# Mutating a nanobody against a Gilliamella DUF1456 family protein

Target, a DUF1456 family protein from unclassified Gilliamella (possibly a single domain of it): MLFIMQANKIFNNLLHLAGLVETLDVVVELMKKSGYEVSISQIRDWRRSKNSKNYRAVPDYALEVLFNYLFDLKKSNVKNVL

Starting nanobody, numbered sequentially along the chain: QVQLVETGGGLVQAGGSLRLSCVASGGTDGISQMGWFRQAPGKERDFVAGILLVVDLPYYQDSVKGRFTISRDNAKNTVYLQMNSLKPEDTAVYYCKAKRDFFARPPGGHDVWGRGTLVTVSS

Modelled complex:
């Protein structure tokens, strides 16, 4: 069976990997640092599945901001590798 | 494992200032966030301030914005909380917290708390 992951699922997984799922106010500040004004309500909607009543597709910039943060985390850990 | 030690607590008059320090030791690689929480008698532990270390991004509970400043010393594994314009409502035990990132070695680490430091603000 082939599974196709939707953008909102990717966003939710990025939040978990970044350790930000429990602190969405931090995600608001991270988006603001990157030049995007967003609300906690918008972030919650971006976590909903496609079949949800209040579904809203995550914008590309929100995925990019979280991915770049994760990339920065990975780079910061590389300094301890031989 | 990571250990956190808070210092700088004490008794201060309303309107005064204190600076809390949190020193992280014992394998600090892969810490992505550090922050401060506080617990007043009979209340739950509440968030105060935090910092995303890799992007140097501070964030604050609304009630302390403009009065408290979180900062770090990159060279010393230390995070500070500068508390100005203190009010009696700020009286609490203040706890330092460290959160490991996904890339930390060994993987699967958990959040670490300090022992706490008491701040008492008298009127």
């Amino acid at each position: 069976m082939l599974f196709i992951m939707q953008a909102n699922k990717i966003f939710n997984n990025l939040l978990h990997l970044a350790g930000l799922v429990e602190t969405l106010d931090v995600v608001v500040e991270l988006m603001k640092k990157s030049g995007y004004e967003v609300s906690i309500s918008q972030i919650r909607d971006w976590r909903r599945s496609k079949n949800s009543k209040n579904y809203r597709a995550v914008p590309d910039y929100a995925l990019e901001v979280l991915f770049n943060y994760l990339f920065d985390l990975k780079k910061s850990n590389v300094k301890n590798v031989l | 494992q990571v250990q956190l030690v808070e210092t700088g607590g004490g008794l201060v008059q309303a309107g005064g200032s204190l600076r809390l320090s949190c020193v992280a030791s014992g394998g600090t690689d892969g810490i992505s966030q550090m922050g401060w929480f506080r617990q007043a008698p009979g209340k739950e532990r509440d968030f105060v301030a935090g910092i995303l270390l890799v992007v140097d991004l501070p964030y604050y509970q609304d009630s302390v914005k403009g009065r408290f400043t979180i900062s770090r010393d990159n060279a010393k594994n230390t995070v500070y909380l500068q508390m100005n314009s203190l009010k009696p409502e700020d009286t609490a035990v203040y706890y330092c917290k460290a959160k490991r990132d996904f890339f930390a070695r060994p993987p699967g680490g958990h959040d670490v708390w300090g022992r706490g430091t008491l701040v008492t603000v008298s009127s």

All structures and binding effects here are model predictions, not experimental findings.

## 1. G to R at position 30

The binder's G30, in CDR1, only grazes target N77. With arginine here, the mutant is a predicted hit comparable to the baseline, which is still the starting design.

R30 hydrogen-bonds to the backbone of target L73, and binder M34 reaches target L82. However, binder D101 and F103 lose their contacts with target N77, so gains and losses may cancel. The mutation is not kept.

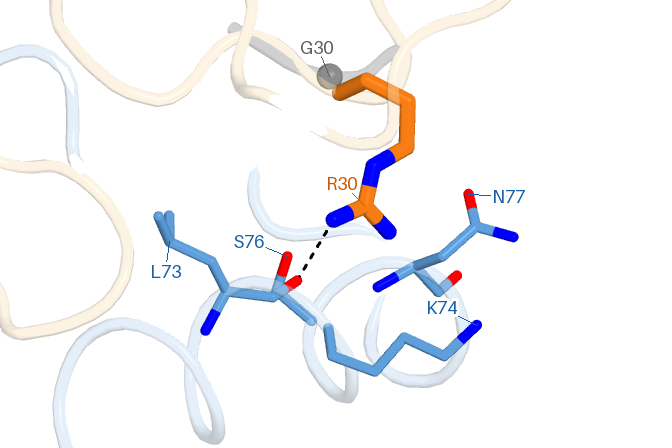
G to R at position 30 near target L73, K74, S76 and N77, with the old side chain gray, the new one orange and target residues blue. Only one of the repeated predictions is pictured each time, with dashes for its possible hydrogen bonds; the text follows the consensus of the predictions, so the two can differ.

## 2. I to F at position 31

The binder's I31, in CDR1, has no steady contact with the target. Phenylalanine makes predicted binding stronger, and this mutant becomes the baseline.

F31 has no steady contact either. Elsewhere, binder Q33 gains a hydrogen bond to the backbone of target G19 and binder Y59 meets target T23, while binder D101 leaves target L73. The benefit may be indirect, perhaps through the shape of the loop.

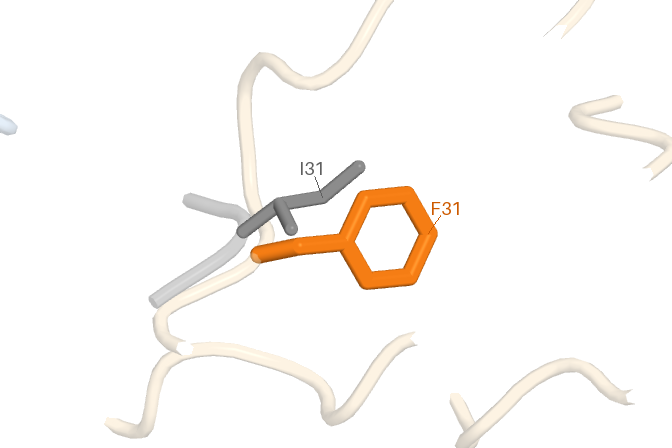
I to F at position 31, with no target residue close enough to draw.

## 3. L to Q at position 57

The binder's L57, in CDR2, lies against target E29, L30 and K33. Under glutamine, the computed affinity moves sharply downward, and leucine stays.

The mutant cannot be placed on the target with confidence. Although E29 and K33 end in charges, their hydrocarbon stems can form a greasy surface with L30, which probably suits leucine better than a polar amide.

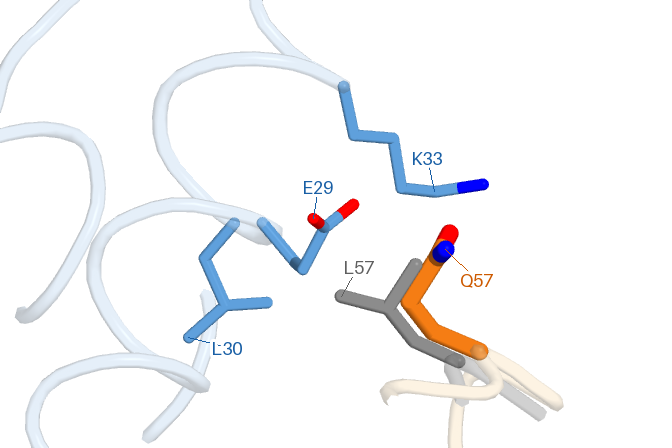
L to Q at position 57, beside target E29, L30 and K33.

## 4. F to W at position 103

The binder's F103, in CDR3, nestles among target L70, L73, K74 and N77. Tryptophan is predicted to impair binding and is set aside.

W103 keeps the other contacts but loses target L70. The larger indole may be unable to settle as deeply against this helix as the phenyl ring does.

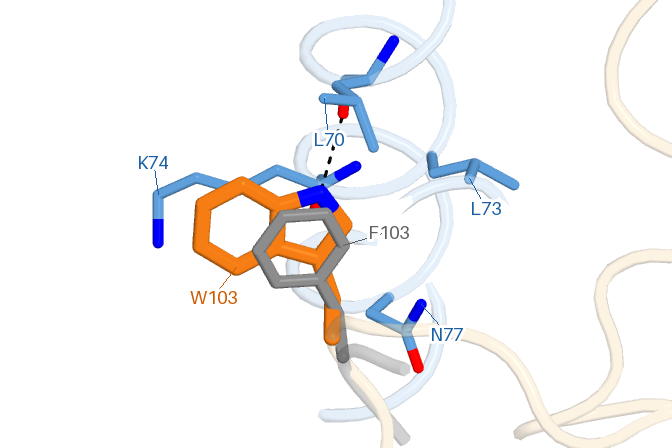
F to W at position 103, with target L70, L73, K74 and N77.

## 5. Y to H at position 59

The binder's Y59, in CDR2, spans target T23, D25, V26 and E29. Benchmarked against the baseline, the histidine mutant ranks lower for predicted binding, so tyrosine remains.

H59 touches only target V26, and the hydrogen bond from binder Q33 to target G19 disappears. A smaller, more polar ring seems to cover this patch poorly.

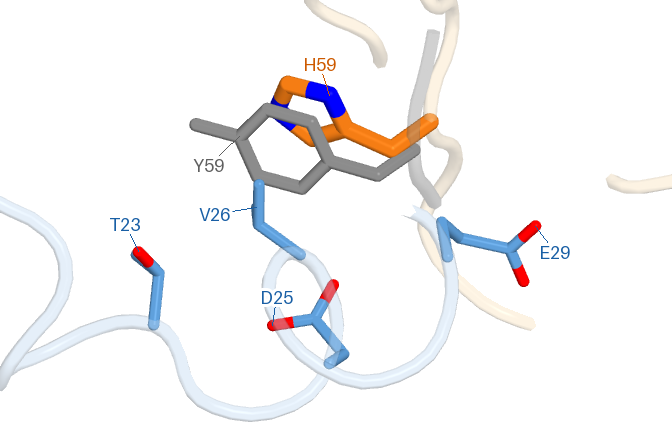
Y to H at position 59, facing target T23, D25, V26 and E29.

## 6. G to R at position 30 and F to P at position 102

In the baseline, binder G30 has no steady contact, while F102, in CDR3, rests on target L17. The computed verdict on arginine and proline together is improved binding, and both enter the baseline.

The binder shifts on the target. R30 hydrogen-bonds to the backbone of target S76, and P102 lies on target L73. The binder's framework N77 meets target L82, while binder D101 loses its hydrogen bond to target N77. Proline may stiffen CDR3 in a useful shape, but neither mutation is tested alone on this baseline, so the credit belongs to the pair.

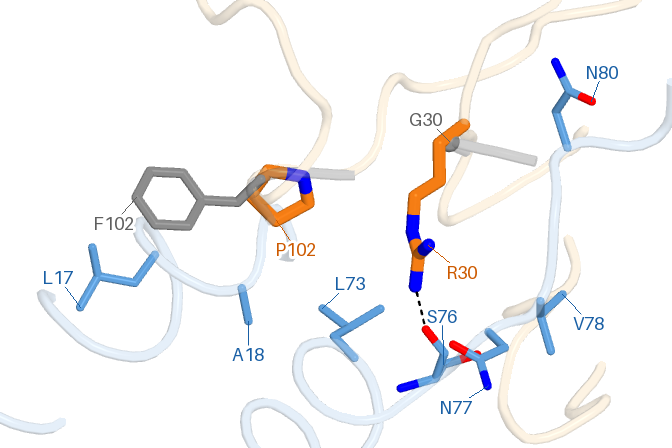
G to R at position 30 and F to P at position 102, with target L17, A18, L73, S76, N77, V78 and N80.

## 7. L to V at position 57 and K to T at position 99

Binder L57 covers target E29, L30 and K33, and binder K99, in CDR3, leans on target G19. The double mutant is a far weaker predicted hit than the baseline, and neither mutation is kept.

V57 retains leucine's partners, but T99 has no steady contact. Binder Q33, F47 and Y59 also lose their contacts with target G19, T23 and D25, respectively. Threonine may be too short to reach the G19 loop, though valine could share the blame.

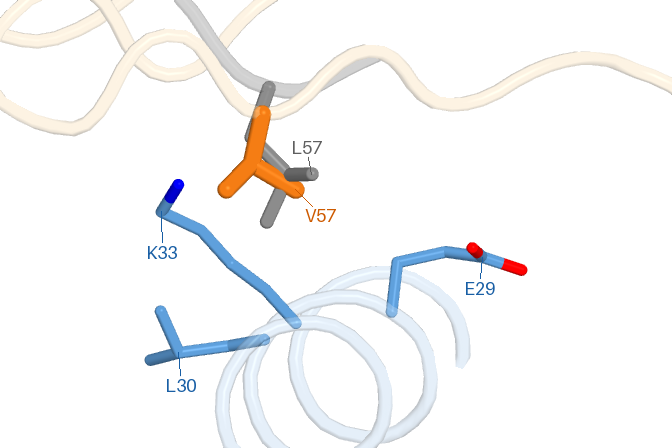
L to V at position 57, next to target E29, L30 and K33.

## 8. M to L at position 34

The binder's M34, in CDR1, touches V81 in the target's tail. Leucine leaves predicted binding about the same, and methionine is retained.

L34 makes no steady contact, which suggests that the contact with V81 contributes little.

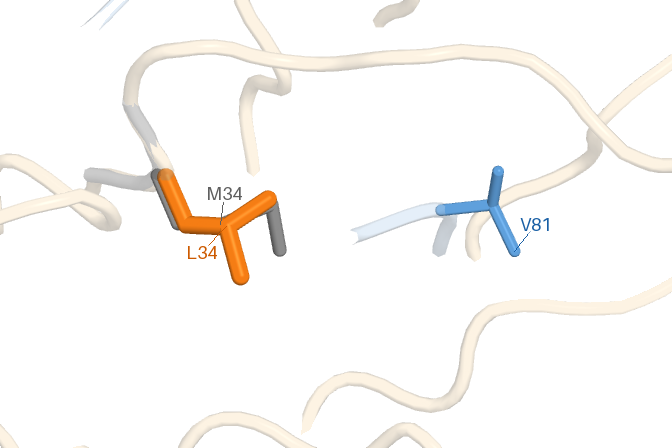
M to L at position 34, near target V81.

## 9. K to P at position 99

Binder K99 rests against G19 in a target loop. Under proline, the modelled affinity moves steeply downward, so the baseline stands.

No reliable bound arrangement emerges. Proline lacks both lysine's reach and a backbone NH, so it may give up the G19 contact and distort the base of CDR3.

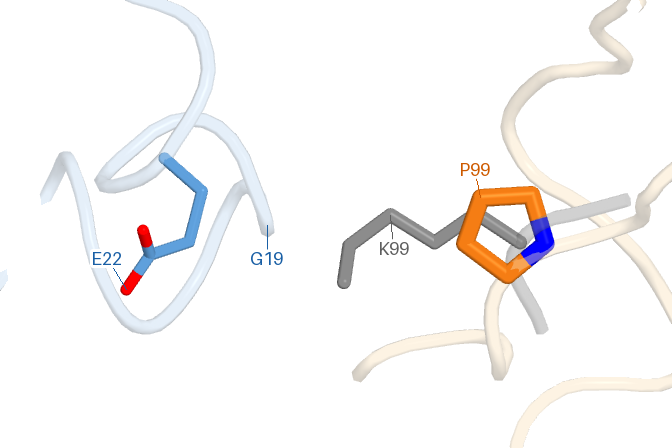
K to P at position 99, with target G19 and E22.

## 10. Y to K at position 59

Binder Y59 now lies across target D25, V26 and E29. Lysine is expected to impair binding severely and is not adopted.

K59 forms a salt bridge with target D25 but abandons V26 and E29. Binder F47 leaves target T23, and the salt bridge from binder K97 to target E22 breaks. Binder R30 gains a hydrogen bond to the backbone of target L73, and binder D62 no longer sits near the like-charged target D25. These gains apparently cannot replace the packing, since an exposed salt bridge is often worth little in water.

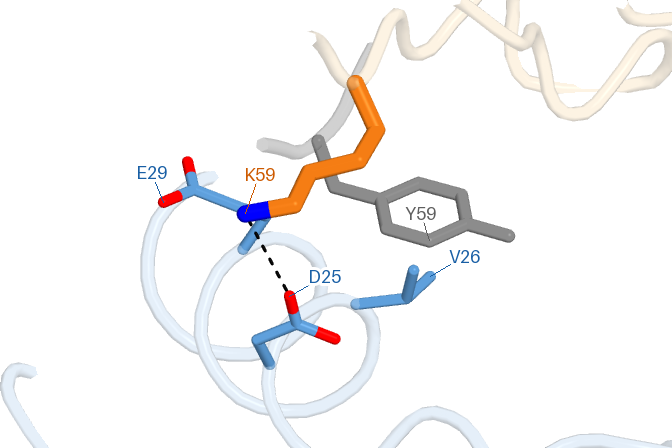
Y to K at position 59, alongside target D25, V26 and E29.

## 11. Y to V at position 59

This mutation also replaces the binder tyrosine that covers target D25, V26 and E29. Against the baseline, the valine mutant ranks about equally for predicted binding, and tyrosine stays.

V59 keeps the same partners. Binder F31 reaches target L82, and the close approach of binder D62 to target D25 is relieved. Nonpolar coverage therefore seems to matter more than aromaticity.

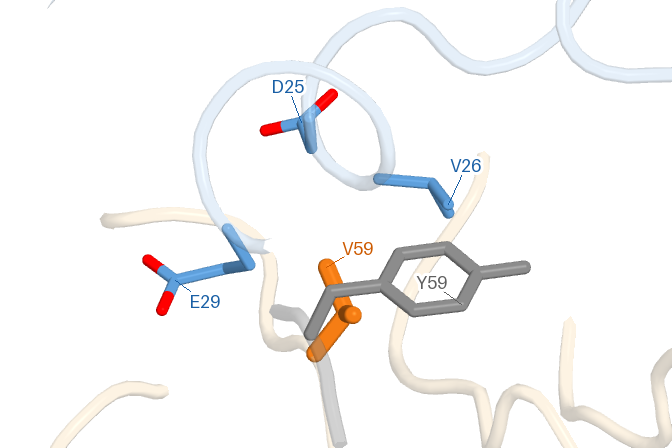
Y to V at position 59, opposite target D25, V26 and E29.

## 12. Y to W at position 59

Binder Y59, still against target D25, V26 and E29, is exchanged for a larger aromatic residue. The predicted verdict is improved binding, and this mutant becomes the baseline.

W59 covers target T23, D25 and V26, while binder P102 gains target A18 and binder F103 gains target N77. The contact of binder F47 with target T23 and the salt bridge from binder K97 to target E22 are lost, but so is the likely repulsion between binder D62 and target D25. The indole probably offers the broad nonpolar face that histidine and lysine lack.

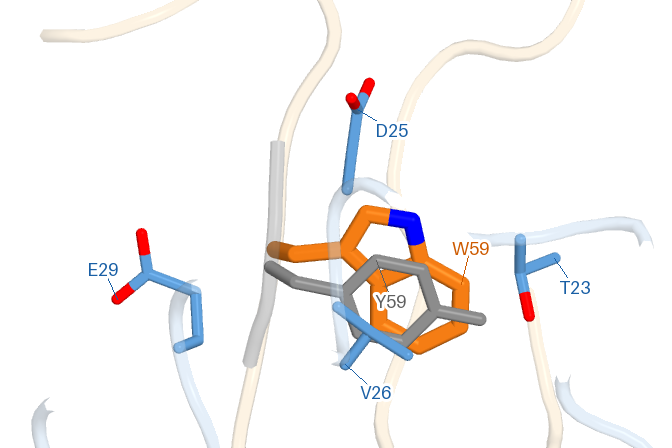
Y to W at position 59, with target T23, D25, V26 and E29.

## 13. S to A at position 32

The binder's S32, in CDR1, just brushes target Y69 and L73. The alanine mutant is a comparable predicted hit to the baseline and is not carried forward.

A32 is equally marginal, so the hydroxyl appears dispensable. Target N77 loses a hydrogen bond from binder R30 and its packing with binder F103, at no evident cost.

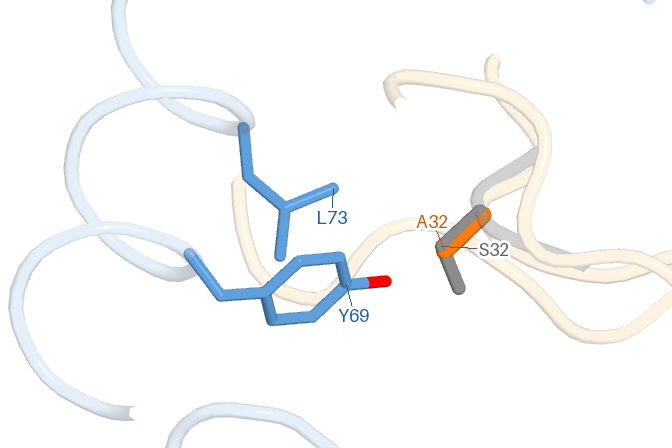
S to A at position 32, near target Y69 and L73.

## 14. P to R at position 102

Binder P102 sits among target L17, A18 and L73. Arginine makes computed binding weaker, so proline remains.

R102 keeps only target L17, and binder F103 loses target N77. New contacts from binder R30 and D101 to target L73, and from binder L53 to target L82, do not compensate. A flexible, charged chain probably fits this hydrophobic patch less well than a compact ring.

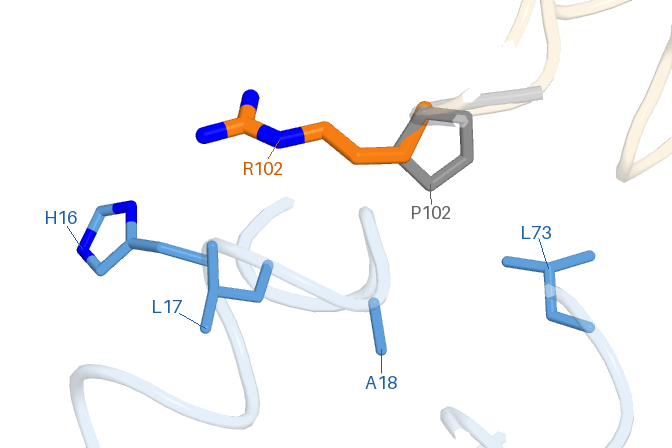
P to R at position 102, with target H16, L17, A18 and L73.

## 15. H to R at position 110

The binder's H110, in CDR3, has no steady partner on the target. Under arginine, the predicted affinity hardly moves, and the baseline is unchanged.

R110 finds no partner either, so the position probably lies outside the interface. As with alanine at position 32, target N77 loses a hydrogen bond from binder R30 and its packing with binder F103.

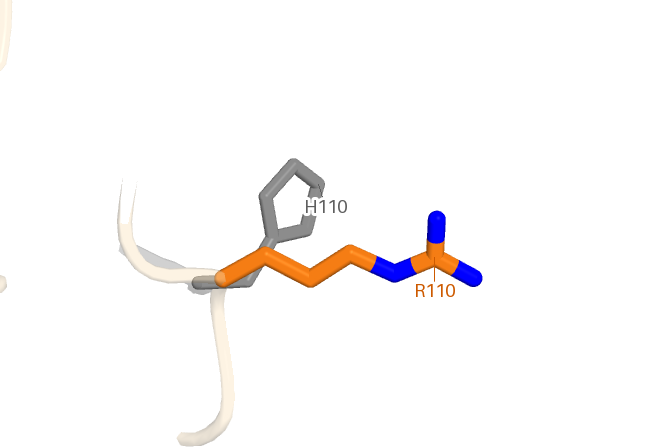
H to R at position 110, with no target residue near enough to show.

## 16. L to I at position 52

The binder's L52, in CDR2, fits among target L20, V26, L30 and Y69. Isoleucine is predicted to impair binding and is dropped.

I52 loses target L20, and binder R30 trades its hold on target S76 and N77 for a hydrogen bond to the L73 backbone. Binder Q33 gains target T23 and binder V55 gains target K33. Isoleucine is the same size as leucine but branches nearer the backbone, so this pocket appears sensitive to shape.

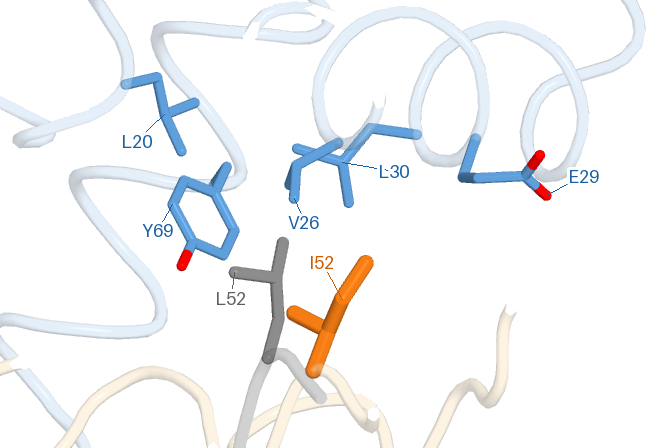
L to I at position 52, among target L20, V26, E29, L30 and Y69.

## 17. L to Y at position 52

Here tyrosine replaces the binder leucine that contacts target L20, V26, L30 and Y69. Compared with the baseline, the mutant ranks far lower for predicted binding, and leucine is kept.

Its position on the target is too uncertain to read contacts from. A bulky ring with a polar hydroxyl probably overfills a hydrophobic pocket that disfavors even isoleucine.

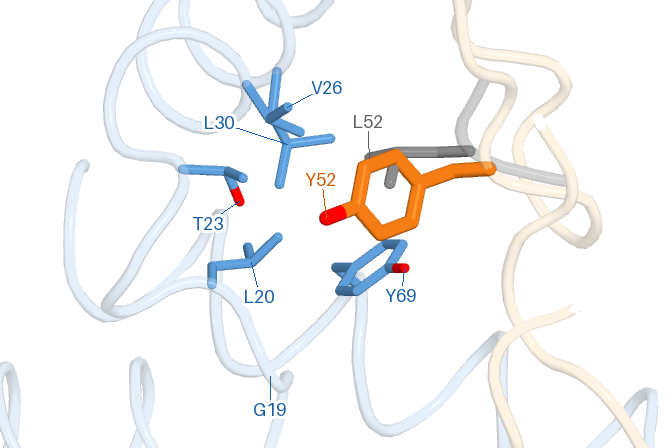
L to Y at position 52, with target G19, L20, T23, V26, L30 and Y69.

## 18. P to M at position 58

The binder's P58, in CDR2, makes only glancing contact with target E29. The modelled verdict on methionine is reduced binding, so proline stays.

M58 has no steady contact. Binder R30 and F103 let go of target N77, and R30 bonds to the backbone of target L73. Local contacts do not explain the decline, though proline may help orient its neighbors, binder L57 and W59.

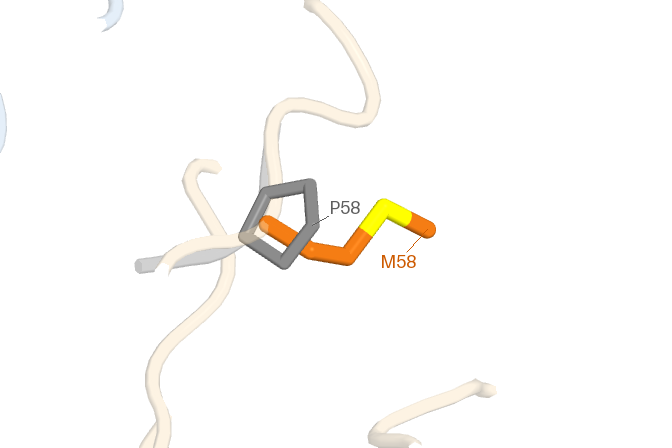
P to M at position 58, with no target residue within drawing range.

## What the predictions favor for this target

The best design is mutant 12, which carries G to R at position 30, I to F at position 31, Y to W at position 59 and F to P at position 102. Its predicted binding is far better than that of the starting nanobody, and its interface is modelled with confidence.

Final sequence: QVQLVETGGGLVQAGGSLRLSCVASGGTDRFSQMGWFRQAPGKERDFVAGILLVVDLPWYQDSVKGRFTISRDNAKNTVYLQMNSLKPEDTAVYYCKAKRDPFARPPGGHDVWGRGTLVTVSS

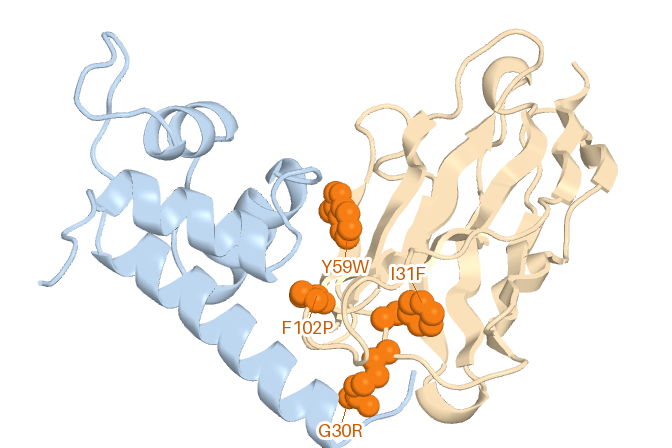
The whole final complex, with the target pale blue, the binder pale orange and side chains that differ from the start as orange spheres.

The predictions favor well-fitted hydrophobic side chains on the target's helices. In CDR2, they prefer leucine at position 52 for the pocket of target L20, V26, L30 and Y69, and leucine at 57 against target E29, L30 and K33. Position 59 needs nonpolar coverage around target V26, best supplied by tryptophan. Binder V54 and V55, which are untested, add packing on target Y69, and P58 is worth retaining.

In CDR3, the favored residues are lysine at 99 against target G19, proline at 102 against target L17, A18 and L73, and phenylalanine at 103 against target L70, L73, K74 and N77. In CDR1 of the final design, R30 hydrogen-bonds to target S76 and N77, Q33 bonds to the backbone of target G19, and F31 touches target L82. Binder positions 32, 34 and 110 tolerate the mutations tried.

The predictions argue against glutamine at 57, histidine or lysine at 59, arginine at 102, proline at 99, extra bulk at 52 or 103, and altered branching at 52. Even beside an acidic target residue, they favor keeping nonpolar packing over trading it for a salt bridge.